Q: The target is a YjbQ family protein from Halobacteria, with this sequence: MEIQTESFSIESHSRFEILSVTPEVEATIEDLGVTDGLVYVSTPHTSAALSTNEYEEKLLDDMIDKFKQIAPPDDGYYHDLDHITAGEQPNAHAHLISAMIKRPVLLVLRDGELDLGTWEEVMFFELCGPRERTITTTILR

The starting nanobody is: QLQLVESGGGLVQAGGSMRLSCAASRNSRNYDTGWHRQAPGKQRELVAKILLSETDVADSVKGRFTISRDNTKNTVYLQMNSLKVEDTAVYYCAAWITSLERYYWGQGTQVTVSS

Co-folded model of the target and the binder:
């Protein structure tokens, strides 16, 4: 089994934002010259998350609204007390939501193509932006 | 690989209208996606681009061309109105992915405006 790893950075533009990163994952695969294997997409950020789903504008709005209902930002979380004392942005909501979504994303690569459904996209969930975030693609073949 | 396929080009009389389509193989909403054109003997030039919902249209076509996006079809449109002979060119769809520092280009579609 051979393991190859490459990282890329993306920039989010708001506190909550859902971004498709399928093109970046596909570009990484092509650049490495790999046509078959397992593709593991991960992020080291505990205030962000990864999943696959339909990348449709109204559905993304519904997801964000629901996240805000489940773990409202700035809702008196114990974690945020340390951030407020340090003059940092409160982010407990992001950690809570990240724990519920959770990564990694694991995909089959066959004949140069990711095995994704017709509407399926690799999605990065920014929960505490805007920020520069790192995403790692690891290929096992 | 992100692939872009243009359609909608062809022959049109001056003063007419035409809509170009750029279908992407993947969602391109969070990338600068747009239209460039290259007339015979000239350099390729930006015509219009869209990022998320933000648009930018070149001064030479402002008021005549409009760029838009249908995210459900992963398609970006260039609506061209009040066409002039000077608009004759090959029109290319392109997407700029900042994280890769890379352009992805379509094959181009010919637009010919006759007097």
């Amino acid at each position: 089994m051979e393991i190859q790893t490459e990282s890329f950075s993306i920039e989010s533009h708001s506190r909550f934002e859902i971004l498709s990163v399928t093109p970046e994952v596909e570009a990484t695969i092509e650049d490495l010259g790999v046509t078959d294997g397992l593709v593991y997409v991960s992020t080291p950020h505990t205030s962000a998350a990864l999943s696959t789903n339909e990348y449709e504008e109204k559905l993304l709005d519904d997801m964000i609204d629901k996240f805000k209902q489940i773990a409202p930002p700035d809702d008196g979380y114990y974690h945020d007390l340390d951030h407020i004392t340090a003059g940092e942005q409160p982010n407990a909501h992001a950690h809570l939501i990240s724990a519920m979504i959770k990564r990694p994303v694991l995909l089959v690569l066959r004949d140069g193509e990711l095995d994704l459904g017709t509407w399926e996209e690799v999605m990065f969930f920014e929960l505490c932006g805007p920020r520069e975030r790192t995403i790692t693609t690891t290929i096992l073949r | 690989q992100l692939q872009l396929v243009e359609s909608g080009g062809g022959l049109v009389q001056a003063g007419g209208s035409m809509r170009l389509s750029c279908a992407a193989s993947r969602n391109s909403r969070n990338y600068d996606t747009g239209w460039h054109r290259q007339a015979p003997g000239k350099q390729r030039e930006l015509v219009a681009k869209i990022l998320l919902s933000e648009t930018d249209v070149a001064d030479s076509v402002k008021g005549r061309f409009t760029i838009s996006r249908d995210n459900t079809k992963n398609t970006v449109y260039l609506q061209m109105n009040s066409l002039k002979v000077e608009d004759t060119a090959v029109y290319y769809c392109a997407a700029w992915i900042t994280s890769l520092e890379r352009y992805y280009w379509g094959q181009g579609t010919q637009v010919t405006v006759s007097s």

A: All structures and binding outcomes discussed here are computed predictions, not measurements.

Q: With residues numbered sequentially along each chain, is the binder mutant S53T/S99T positive, negative or null for affinity?

A: Negative, the prediction says. In the binder, S53 of CDR2 has no steady contact, while S99 of CDR3 hydrogen-bonds to target E24. With a methyl added to each, the binder cannot be placed reliably, and either mutation could be responsible.

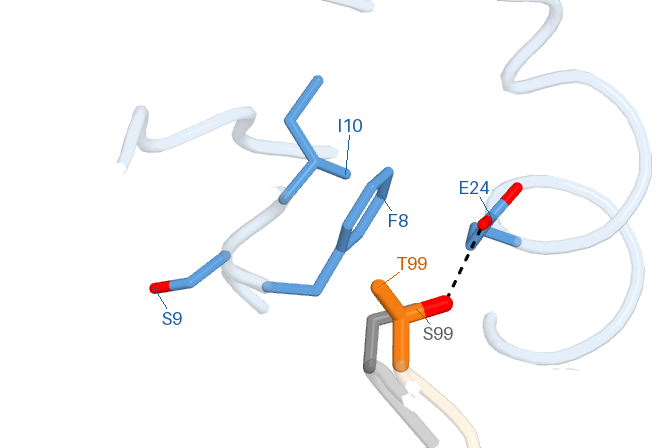
S99T near target F8, S9, I10 and E24, with the old side chain gray, the new one orange and target residues blue. Dashes in these pictures mark polar contacts in a single prediction; the description keeps to bonds found in a majority of the models.

Q: Is Y31L favourable or unfavourable for binding?

A: Unfavourable, as modelled. Binder Y31 in CDR1 lies against target P23 and E24, hydrogen-bonding to E24 and the S20 backbone. Leucine's side chain cannot form those bonds, which may be why no clear binding mode emerges.

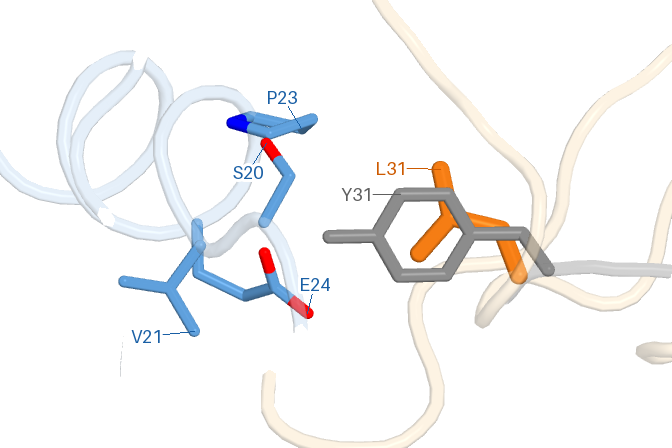
Y31L beside target S20, P23 and E24.

Q: Does S99T/Y103W retain less affinity than the running best?

A: Yes, far less is predicted, and its placement is uncertain. Both mutations lie in CDR3, where S99 bonds to target E24 and Y103 has no lasting contact. S99T recurs, but it is never tested alone.

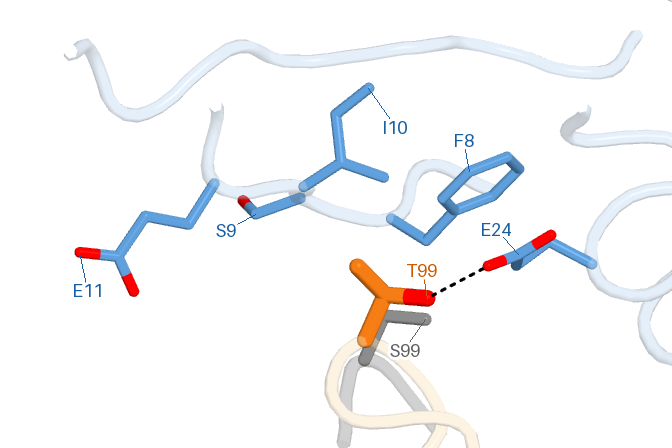
S99T with target F8, I10 and E24.

Q: If N30H were built, would it beat the running best at binding?

A: Most likely yes, by a large predicted margin, so it becomes the running best. Binder N30 in CDR1 touches target L19 and bonds to the S20 backbone. Histidine instead nestles against target S20, P23, Y55 and E121, hydrogen-bonding to E121. A ring that both packs and donates a hydrogen bond seems to suit this partly acidic patch.

The binder also shifts. Its R26 gains a salt bridge to target E30, and its L52 meets target Y55 as its N27 lets go. Binder Y31 trades its two hydrogen bonds for one to target E26.

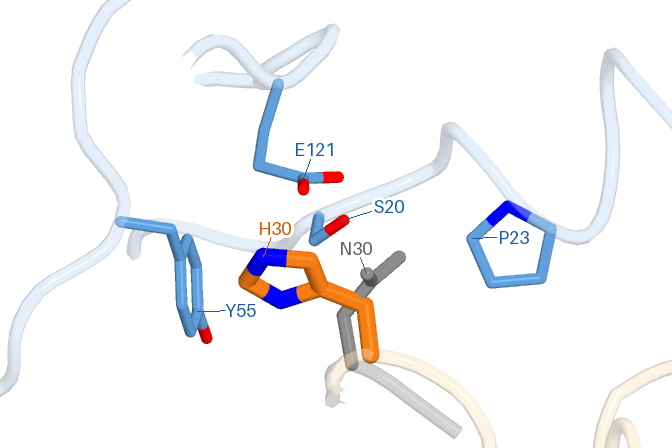
N30H among target S20, P23, Y55 and E121, with the old binder laid onto the new pose.

Q: On that background, does Y31W/Y104V improve or worsen binding?

A: It greatly worsens predicted binding, leaving no dependable pose. Binder Y31 rests on target P23 and bonds to E26, while binder Y104 in CDR3 touches and hydrogen-bonds to target E30. Both mutations remove a hydroxyl suited to a glutamate, a plausible cost.

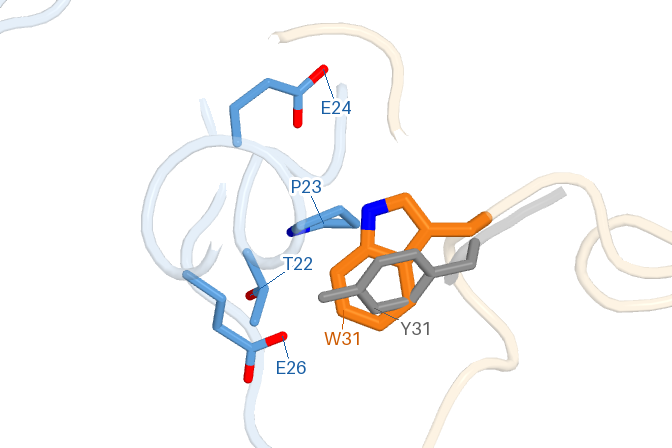
Y31W overlaid on the earlier pose, near target P23 and E26.

Q: How would you rate R29Y/T55I for affinity: positive, negative or null?

A: Strongly negative, by prediction, with no settled fit. Binder R29 in CDR1 lies against target W119, whereas binder T55 in CDR2 has no steady partner. Arginine's charge can favour an aromatic face, so its loss may matter, though the pair does not isolate it.

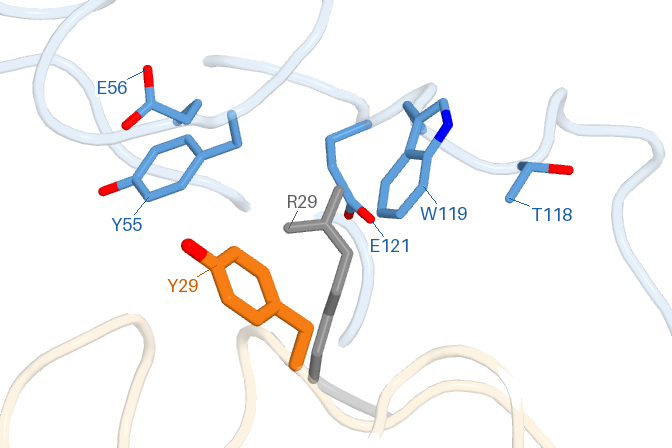
R29Y overlaid on the earlier pose, near target W119 and E121.

Q: Would you call L52M/Y104S favourable or unfavourable?

A: Very unfavourable in the model, which cannot position it with confidence. Methionine puts a more flexible chain where CDR2's L52 meets target Y55. Serine keeps a hydroxyl but probably lacks binder Y104's reach to target E30.

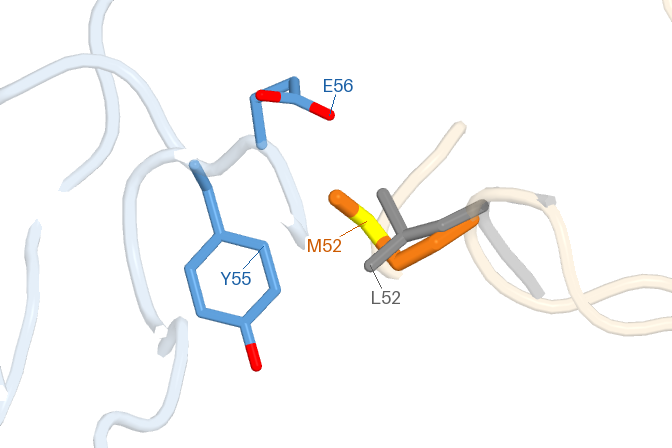
L52M overlaid on the earlier pose, beside target Y55 and E56.

Q: Does N27H/Y31K hold less affinity than the running best?

A: Yes, much less is expected, and no convincing complex forms. Binder N27 in CDR1 only grazes target T118 and E121. Lysine at binder position 31 might seem to suit target E26, but it gives up the ring lying on target P23, which may be the greater loss.

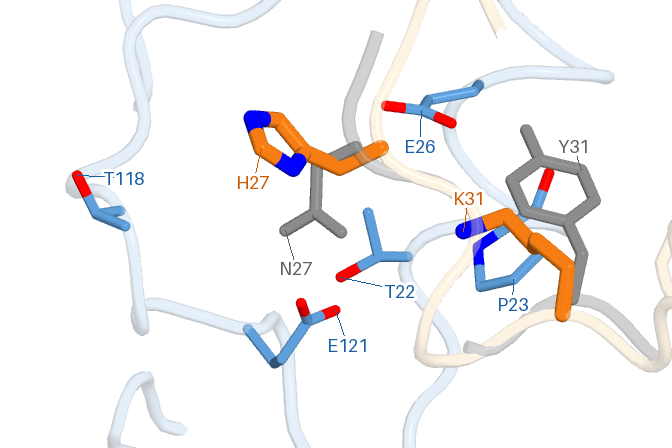
N27H/Y31K overlaid on the earlier pose, with target P23, E26, T118 and E121.

Q: Would R26N, if built, outbind the running best?

A: Probably not; it is predicted to fall far short. Binder R26 in CDR1 forms salt bridges with target E26 and E30, a helical turn apart. Short, neutral asparagine cannot replace them, which likely explains why the pose becomes uncertain.

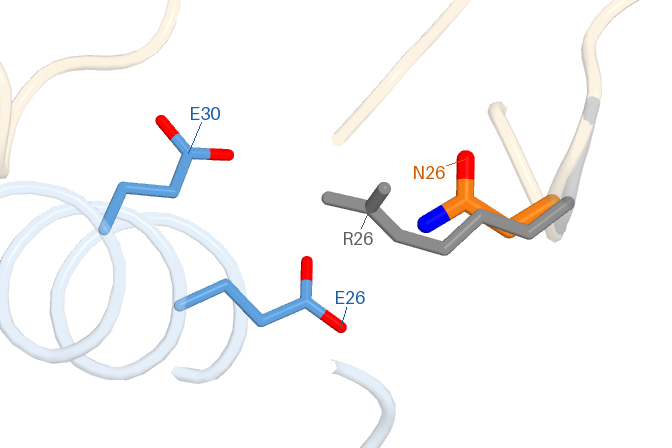
R26N overlaid on the earlier pose, facing target E26 and E30.

Q: Can you tell me whether Y31V improves or worsens binding?

A: It sharply worsens modelled binding, with no trustworthy placement. Valine has neither the ring for target P23 nor the hydroxyl for target E26. Together with the other replacements here, this suggests the position needs both.

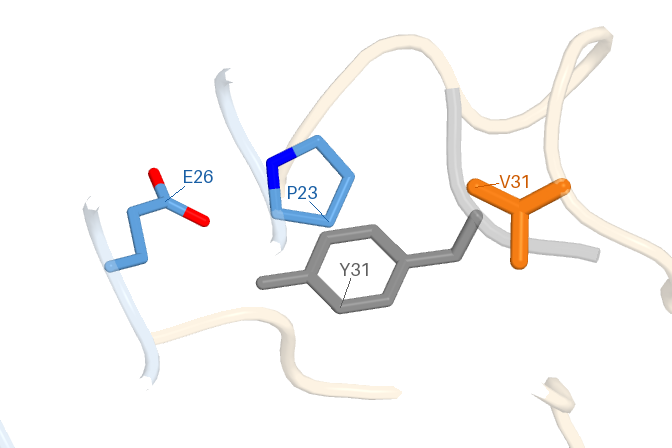
Y31V beside target P23 and E26.

Q: Is H30Y positive, negative or null for affinity?

A: Heavily negative, as computed, and the arrangement is unresolved. Binder H30 fits among target S20, P23, Y55 and E121, bonding to the last. Tyrosine is longer and may crowd that space or misplace its hydrogen-bond donor, so an aromatic ring alone seems insufficient.

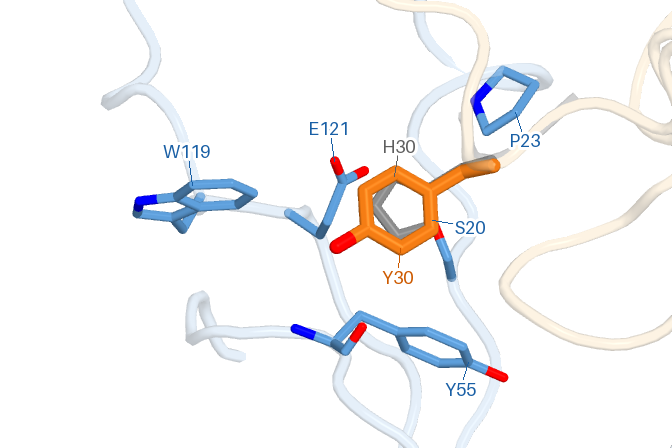
H30Y overlaid on the earlier pose, among target S20, P23, Y55 and E121.

Q: Is R29Y/L52Q favourable or unfavourable for binding?

A: Highly unfavourable, according to the prediction, with no clear docking. Binder R29 and L52 lean on target W119 and Y55, respectively. Losing the charge of the first or the hydrophobicity of the second could disturb these contacts with aromatic rings.

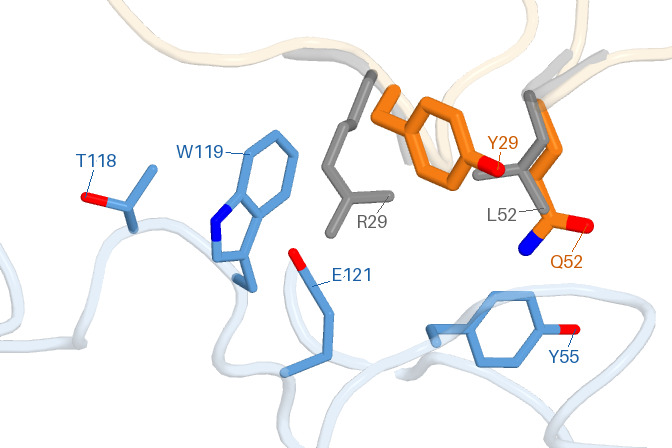
R29Y/L52Q overlaid on the earlier pose, near target Y55, W119 and E121.

Q: Does I97M/L100Y keep less affinity than the running best?

A: Yes, its computed affinity is far lower, and its pose is doubtful. In CDR3, I97 covers target P23 and E24, and L100 also touches that glutamate. Longer or bulkier side chains may fit this helix poorly, though their effects cannot be separated.

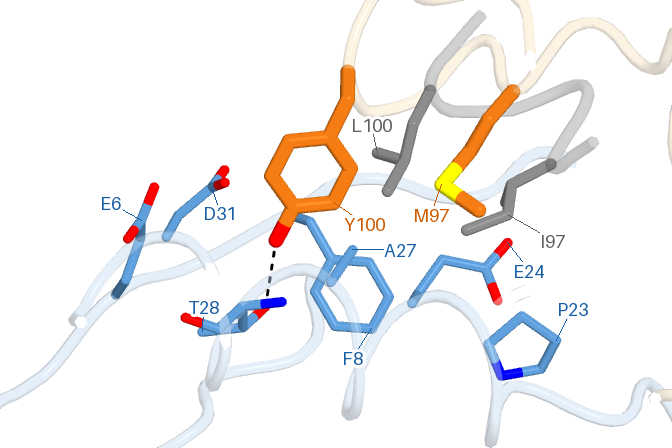
I97M/L100Y near target P23, E24 and A27.

Q: Assuming H30I/S99Y were made, would it beat the running best?

A: Probably not; it is expected to trail badly and finds no reliable position. Isoleucine cannot make binder H30's hydrogen bond to target E121, and tyrosine may be too large to preserve binder S99's bond to target E24.

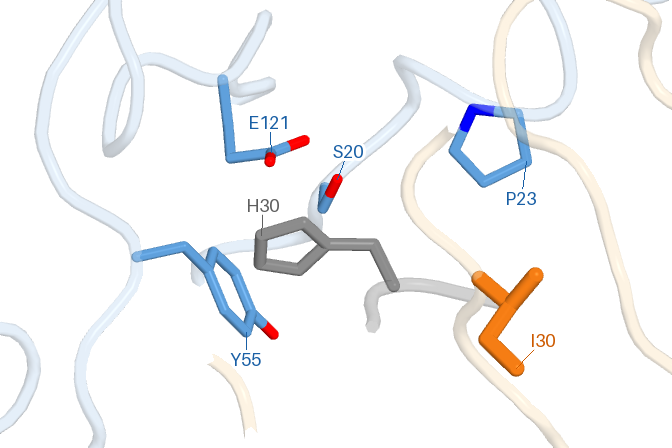
H30I overlaid on the earlier pose, among target S20, P23, Y55 and E121.

Q: Does L52H/T98I improve or worsen binding?

A: It improves predicted binding, and both mutations join N30H in the running best. Binder H52 sits against target Y55, as leucine does, and position 98 in CDR3 has no steady contact either way. Binder R102 loses a salt bridge to target E30. These changes do not explain the gain, and neither mutation can take sole credit.

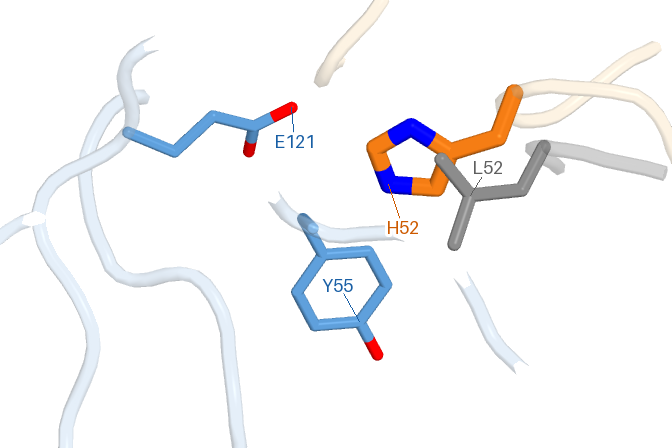
L52H with target Y55 and E121.

Q: Added to that design, does R29Y rate as positive, negative or null?

A: Strongly negative, the model indicates, with no well-defined complex. Binder R29 now both touches target W119 and forms a salt bridge with target E121. Tyrosine could pack but cannot pair charges, and here the loss belongs to this mutation alone.

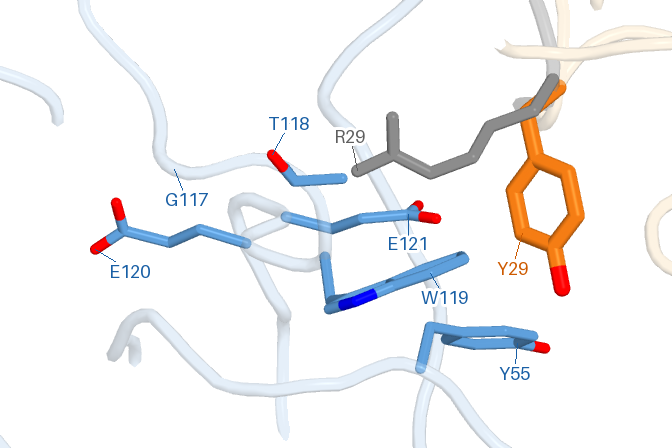
R29Y overlaid on the earlier pose, near target Y55, W119 and E121.

Q: Which design comes out best overall?

A: The one carrying N30H/L52H/T98I, predicted to bind far better than the start, with moderate confidence in its interface. Its sequence is: QLQLVESGGGLVQAGGSMRLSCAASRNSRHYDTGWHRQAPGKQRELVAKILHSETDVADSVKGRFTISRDNTKNTVYLQMNSLKVEDTAVYYCAAWIISLERYYWGQGTQVTVSS

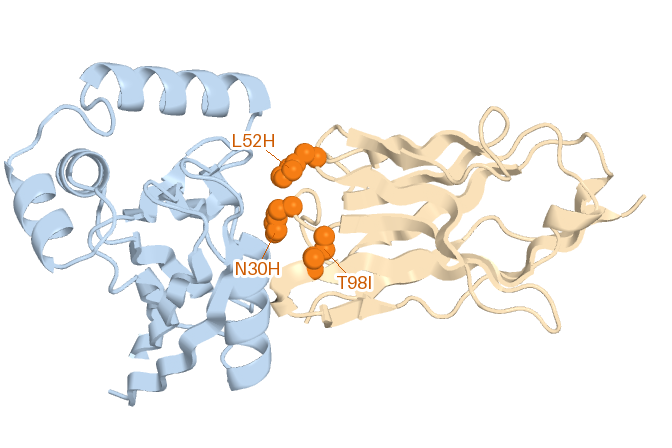
The final complex, with the target pale blue, the binder pale orange and the side chains of N30H/L52H/T98I as orange spheres.

Q: What does this target want from a binder?

A: The predictions favor positive charges and hydrogen-bond donors facing its acidic surface, with close packing around target P23. In CDR1, that means arginine at 26 for target E26 and E30, and arginine at 29 for target W119 and E121. It also means histidine at 30 and tyrosine at 31, which in the final model both touch target P23 and bond to target E26.

In CDR2, histidine at 52 lies on target Y55 and is favored together with isoleucine at CDR3 position 98. Elsewhere in CDR3, aliphatic I97 and L100 and small, polar S99 surround target E24. Binder R102 pairs with target D31, and binder Y104 bonds to target E30.

The predictions argue against removing either CDR1 arginine, enlarging binder H30 to tyrosine, or making binder Y31 aliphatic. Larger residues at binder positions 99 and 100 and smaller ones at 104 also look risky, though that evidence comes only from paired mutations.